Mutational analysis of a minibinder against a methionyl-tRNA formyltransferase-like protein

The target was a bacterial methionyl-tRNA formyltransferase-like protein, possibly represented here by a single domain.

Target sequence: MQEDLDSVTEWLLRASSEIPREYFQLPVADAEEPEYRERVYCYELYHRWRCHWPGDFPFSLGGEVDKTGHPIIRGNPKPDFLVHVPGKMTNLLVVEVKPRNRDIGRMAEDLKKLVAFRRQPVNYFAAYFLVYGLTLSEWPTLRERLLLAARGDVEFDRMLISCFVHEAPGERAKAVAWQ

The site consisted mostly of loops. One stretch ran from H70 to P79 and included I72 and I73. Another, from P86 to M89, lay between the strand residues L82, H84 and N91, and a third, from Q120 to Y124, followed the helical A116 and F117.

Starting binder sequence: MKEYFERYIIAAIWQADSDEMEEAAEQLYEDAKEADENGASDEEIRAMIEEFADRFGYDNVFS

This 63-residue helical binder met the site through its first and second helices and its loops. Each mutant was compared with the parent, the best design at that point, and all mutations were in the binder. The structures and outcomes were predictions, unsupported by any laboratory measurement of affinity.

1. Q15->N, at the end of the first helix, left predicted affinity about where it was. Glutamine had rested against target H84 and hydrogen-bonded to N91, Y124 and the backbones of G87 and K88. The shorter amide kept most of this network, exchanging the bond to Y124 for one to H84. Elsewhere, binder R7 lost target P121, and binder W14 lost target P77 and its bond to the H70 backbone. Gains and losses may have cancelled, and the parent was retained.

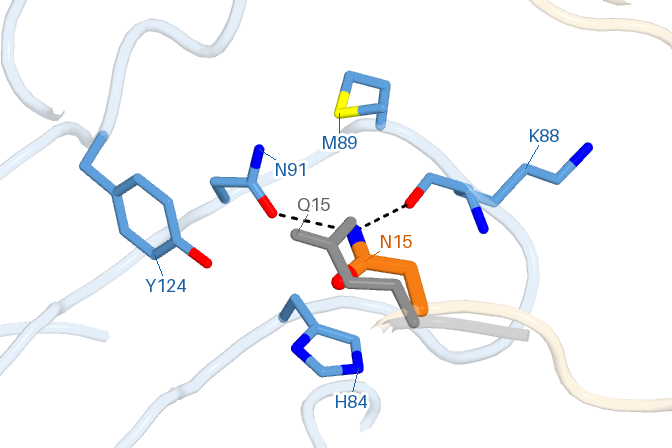
Q15->N near target H84, N91 and Y124, with the old side chain in gray, the new one in orange and target residues in blue. These views use one predicted model apiece and draw its polar contacts as dashes; a bond that most other predictions lack is treated as absent in the text.

2. The predicted effect of D59->M, in the C-terminal loop, was neutral, and the mutation was not kept. Both aspartate and methionine lay against target M89, so the more hydrophobic side chain found no additional partner. Binder A11 gained target V122, while binder R7 and I10 lost packing contacts.

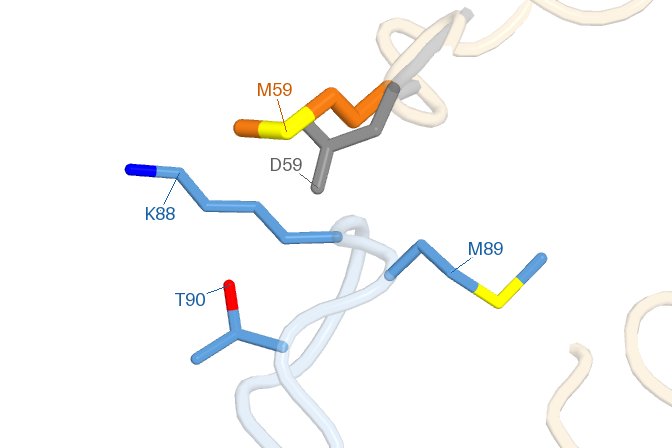
D59->M beside target K88, M89 and T90.

3. V61->T, in the same loop, ranked level with the parent and was set aside. Valine had touched the ring of target P121, whereas the similarly sized but polar threonine made no lasting contact. Binder F62 came into contact with P121, which perhaps made up for the loss.

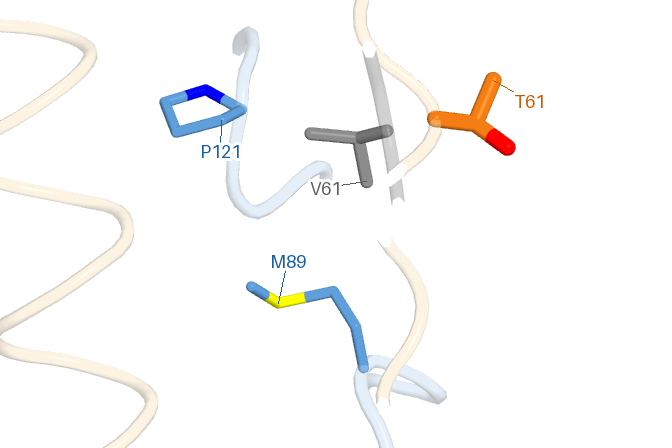
V61->T with target M89 and P121.

4. With Y29->E, in the second helix, predicted affinity was essentially unchanged. Tyrosine packing against target R74 gave way to a salt bridge, and binder E6 also paired with that arginine. Although the charges were complementary, such pairs often recover little more than the cost of displacing water, a possible reason why the parent was not overtaken.

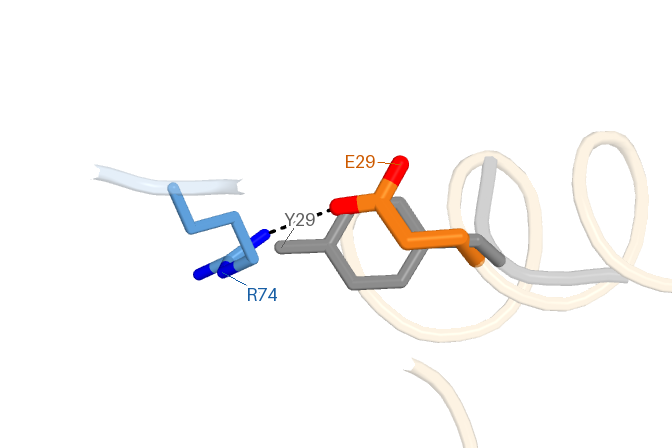
Y29->E next to target R74.

5. A mutant combining E22->Q in the second helix with D59->E and V61->T in the C-terminal loop ranked about the same as the parent. Position 22 lost its hydrogen bond to target H70, and position 59 now only grazed target M89. Binder T61 this time lay against target P121 and hydrogen-bonded to its backbone. The new bond may have offset the losses, but the contributions could not be separated, and none of the mutations was kept.

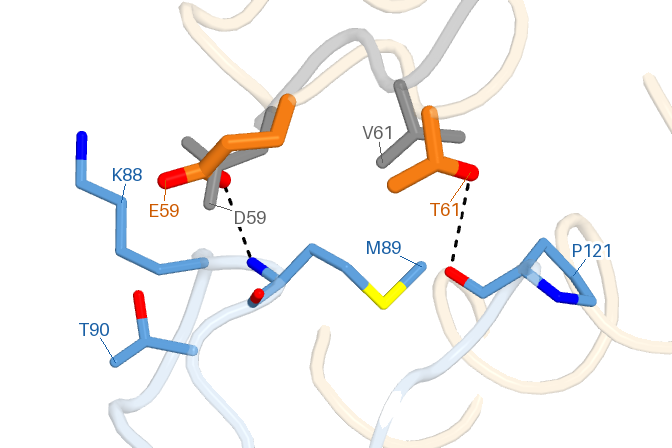
V61->T and D59->E near target K88, M89 and P121.

6. A11->L, in the first helix, made no appreciable difference to predicted affinity. Alanine had reached only target M89, while leucine extended to V122 and Y124 as well. Nearby, however, binder W14 lost target N76 and its bond to the H70 backbone. This nonpolar patch appeared to accept a larger side chain, perhaps at some cost to neighboring contacts. The parent kept its alanine.

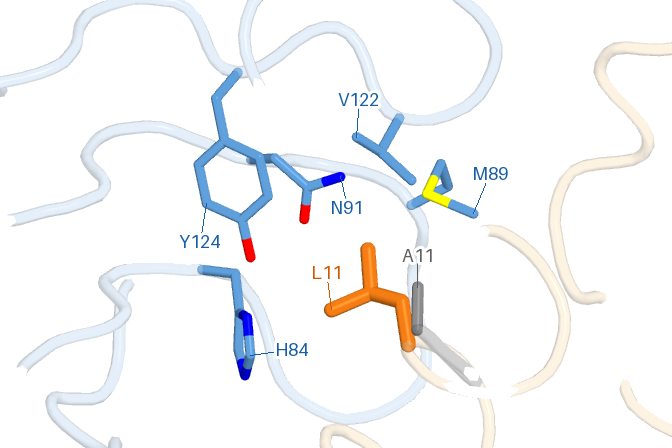
A11->L among target M89, V122 and Y124.

7. Predicted affinity fell sharply with Q15->Y, and the mutant was discarded. The complex could not be modelled reliably, so no new contacts could be assigned. Glutamine had fitted among target H84, N91, Y124 and the backbone of G87 and K88, and a rigid aromatic ring was probably too bulky to reproduce that polar network.

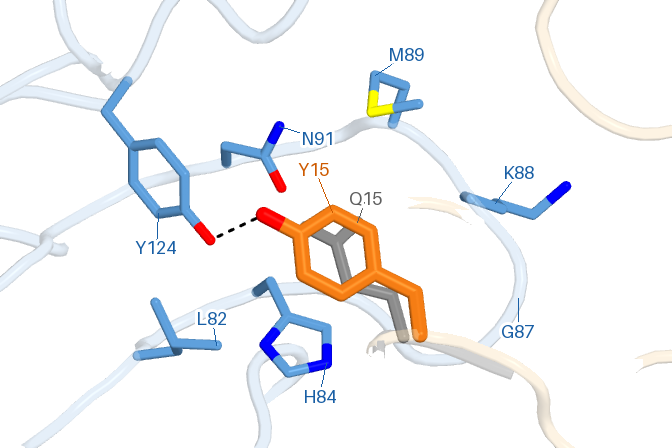
Q15->Y with target H84, G87, K88, N91 and Y124.

8. Y4->Q, near the start of the first helix, ranked better and gave a new parent. Tyrosine had lain against target Q120 and P121, whereas glutamine only brushed P121, and binder F62 gained contact with that proline. Removing the ring may have let the binder's C-terminus settle there. Yet the same F62 contact had appeared in mutants 3 and 5 without benefit, so the contacts did not fully explain the gain.

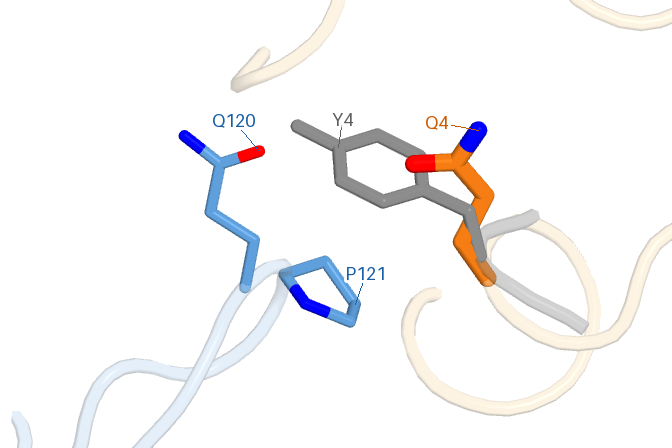
Y4->Q beside target Q120 and P121.

9. Q15->N, now made in the parent carrying Q4, had a positive predicted effect and was carried forward. Asparagine added a hydrogen bond to target H84 while preserving those to N91 and the G87 and K88 backbones. Binder A11 and D59 gained contacts with target M89, and binder W14 with target L82. In this parent, glutamine already lacked its bond to target Y124, so shortening it sacrificed less than in mutant 1. That may explain why the same mutation fared differently in the two backgrounds.

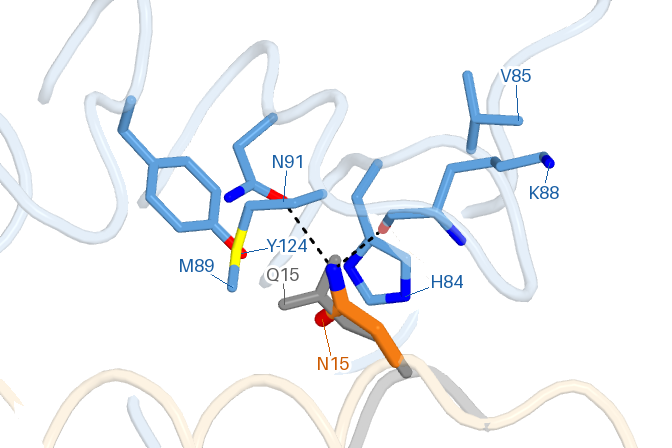
Q15->N among target H84, K88, M89 and N91.

10. Together, Q4->E and R7->V in the first helix and A16->I just beyond it ranked far worse, leaving the parent in place. No dependable model of the complex emerged. In the parent, R7 had hydrogen-bonded to the backbones of target A116 and Q120 and touched P121, while binder Q4 and A16 made only marginal contact. Valine has neither the reach nor the side-chain donors of arginine, making it a plausible cause, but the added charge at position 4 or bulk at position 16 could also have been responsible.

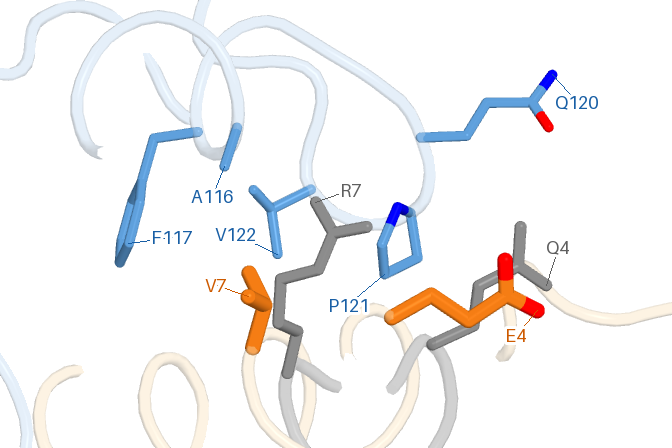
R7->V and Q4->E near target A116, F117, Q120 and P121.

11. V61->P raised predicted affinity, and this mutant became the parent. Proline preserved the contact that valine had made with target P121 and added a hydrogen bond from its own backbone to target N123. Binder R7 shifted from target P121 to F117 and V122, and binder Y8 also reached V122, although binder A11 lost target M89 and binder E26 lost its bond to target H70. Unlike threonine, proline restricts the backbone, and it may have held the loop in a shape suited to this surface.

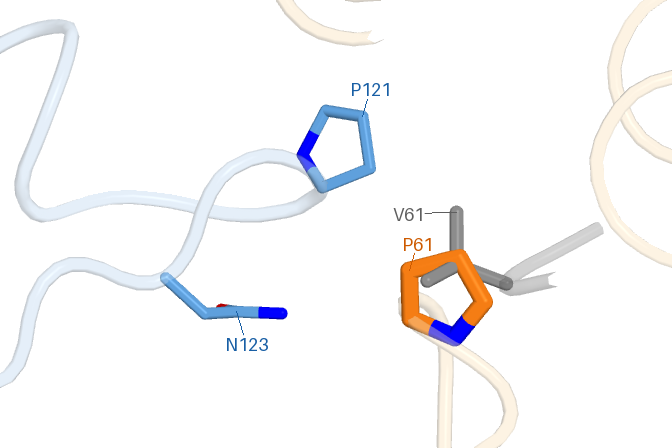
V61->P with target P121 and N123.

12. Y29->L ranked neither better nor worse, and was not adopted. Leucine lay against target R74 much as tyrosine had. A salt bridge to that arginine passed from binder E30 to binder E6, and the like charge of binder K33 came close. Taken with mutant 4, this suggested that position 29 had no particular need for an aromatic ring.

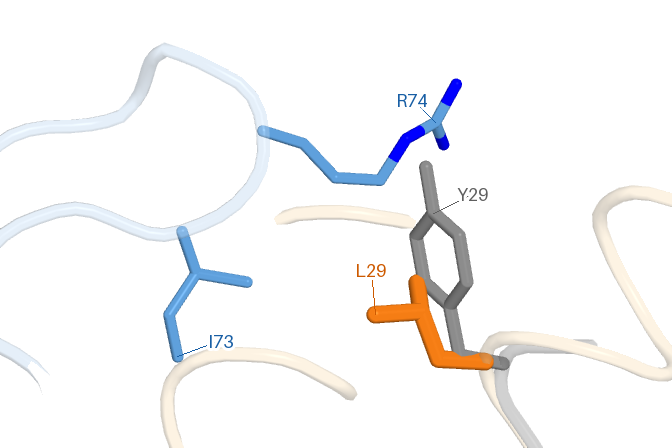
Y29->L beside target I73 and R74.

13. When A11->V in the first helix was combined with G57->D and Y58->M in the C-terminal loop, predicted affinity rose, and all three passed into the parent. Alanine had scarcely reached target M89 and V122, but valine sat against both and against F117. Binder D57 only skimmed target K88. Methionine at position 58 kept the contacts with target K88 and M89 while giving up the tyrosine's bond to the G87 backbone, and binder E26 regained its bond to target H70. Better filling of the nonpolar patch was a reasonable interpretation, but no mutant isolated valine, and leucine there had been neutral in the starting design.

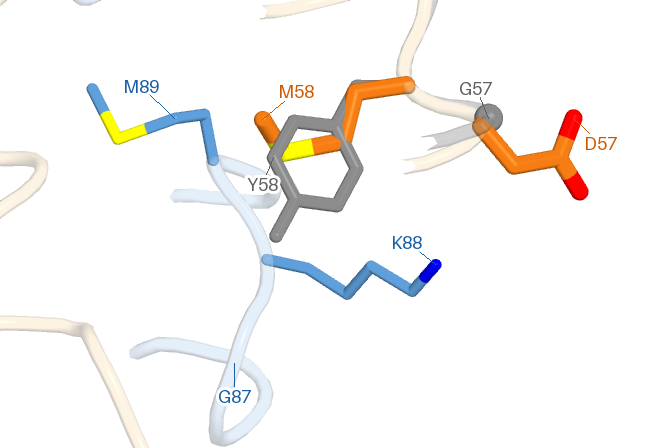
Y58->M and G57->D near target G87, K88 and M89.

14. For N15->T the predicted effect was negative, so asparagine stayed. Threonine still touched target H84 and hydrogen-bonded to the backbones of V85, G87 and K88, but it lost the bonds to H84 and N91 and the contact with M89. Binder V11 also lost target F117. The short, branched side chain apparently could not span the site as an amide did, and the added backbone bonds seemed a poor substitute.

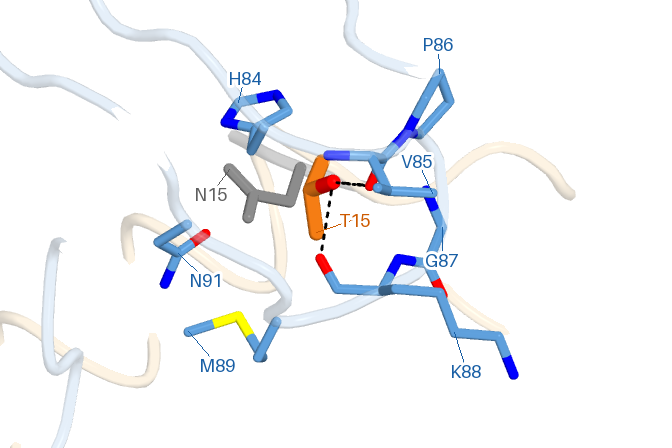
N15->T among target H84, V85, G87, K88 and N91.

15. The mutant carrying N15->Y, E26->D and M58->W showed a large fall in predicted affinity and was rejected. Tyrosine hydrogen-bonded to target N91 and Y124 but lost the bonds to H84 and the G87 and K88 backbones, and binder D17 parted from target P86 and G87. Binder D26, in the second helix, kept the bond to target H70 but no longer packed against it, while binder W58 retained target K88 and M89 and added G87. Given mutant 7, tyrosine was the likeliest cause, perhaps by pushing the binder away from this target loop, though the other mutations could have contributed.

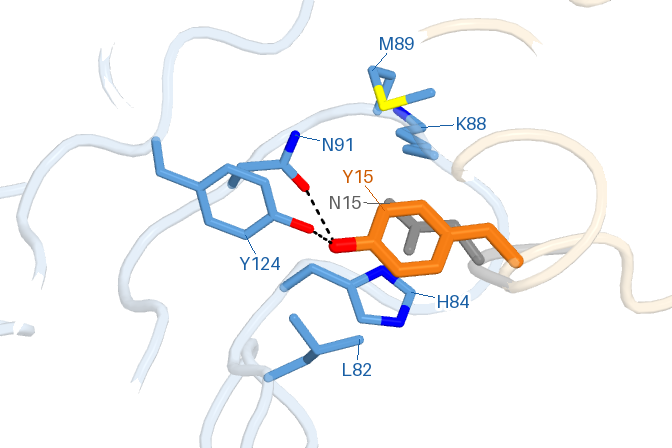
N15->Y with target H84, M89, N91 and Y124.

16. Predicted affinity held steady with E30->K, in the second helix, and the parent was unchanged. Glutamate had made only glancing contact with target I72, and lysine had no consistent partner. The earlier salt bridge to target R74 was already absent from this parent, which probably explained why reversing the charge mattered so little.

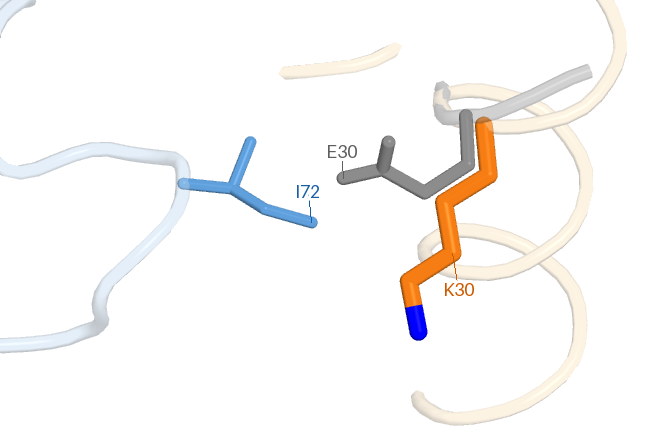
E30->K near target I72.

The best design overall was mutant 13, which carried Y4->Q, A11->V, Q15->N, G57->D, Y58->M and V61->P. It ranked far better than the starting binder, and its interface was predicted with confidence.

Final binder sequence: MKEQFERYIIVAIWNADSDEMEEAAEQLYEDAKEADENGASDEEIRAMIEEFADRFDMDNPFS

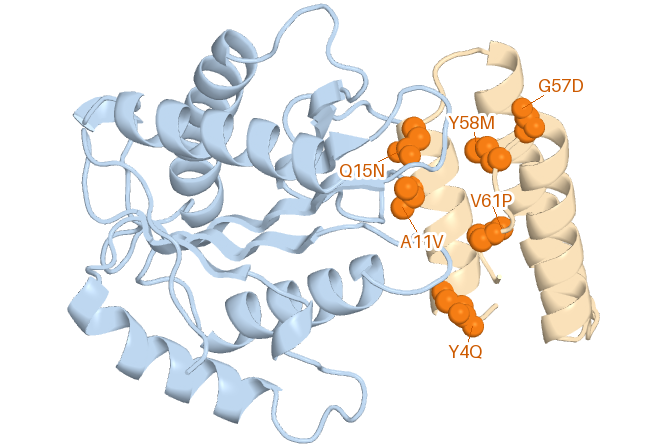
The whole final complex, with the target in pale blue, the binder in pale orange and side chains that differ from the start as orange spheres.

Taken together, the predictions favored a binder whose first helix paired a precise polar fit with nonpolar packing. Position 15 called for an amide, preferably asparagine once Q4 was present, to bond with target H84, N91 and the loop backbone at G87 and K88. Binder Y8 and V11 covered target M89 and V122, and the long side chain of binder R7 lay along target A116, F117 and V122. Binder I10, I13 and W14 gathered around target I73, with the tryptophan extending to P77, K78, P79, L82 and F117. Positions 8, 10, 13 and 14 were never mutated, so their importance was inferred from contacts alone.

Around this core, the predictions preferred glutamine to tyrosine at position 4 and favored proline at position 61, both beside target P121. Binder V11, D57 and M58 were supported only as a set, and binder E26 supplied a hydrogen bond to target H70. The mutations tried at positions 29, 30 and 59 made little difference, even when they added a salt bridge. The changes to avoid, on these predictions, were tyrosine or threonine at position 15 and the combination of Q4->E, R7->V and A16->I.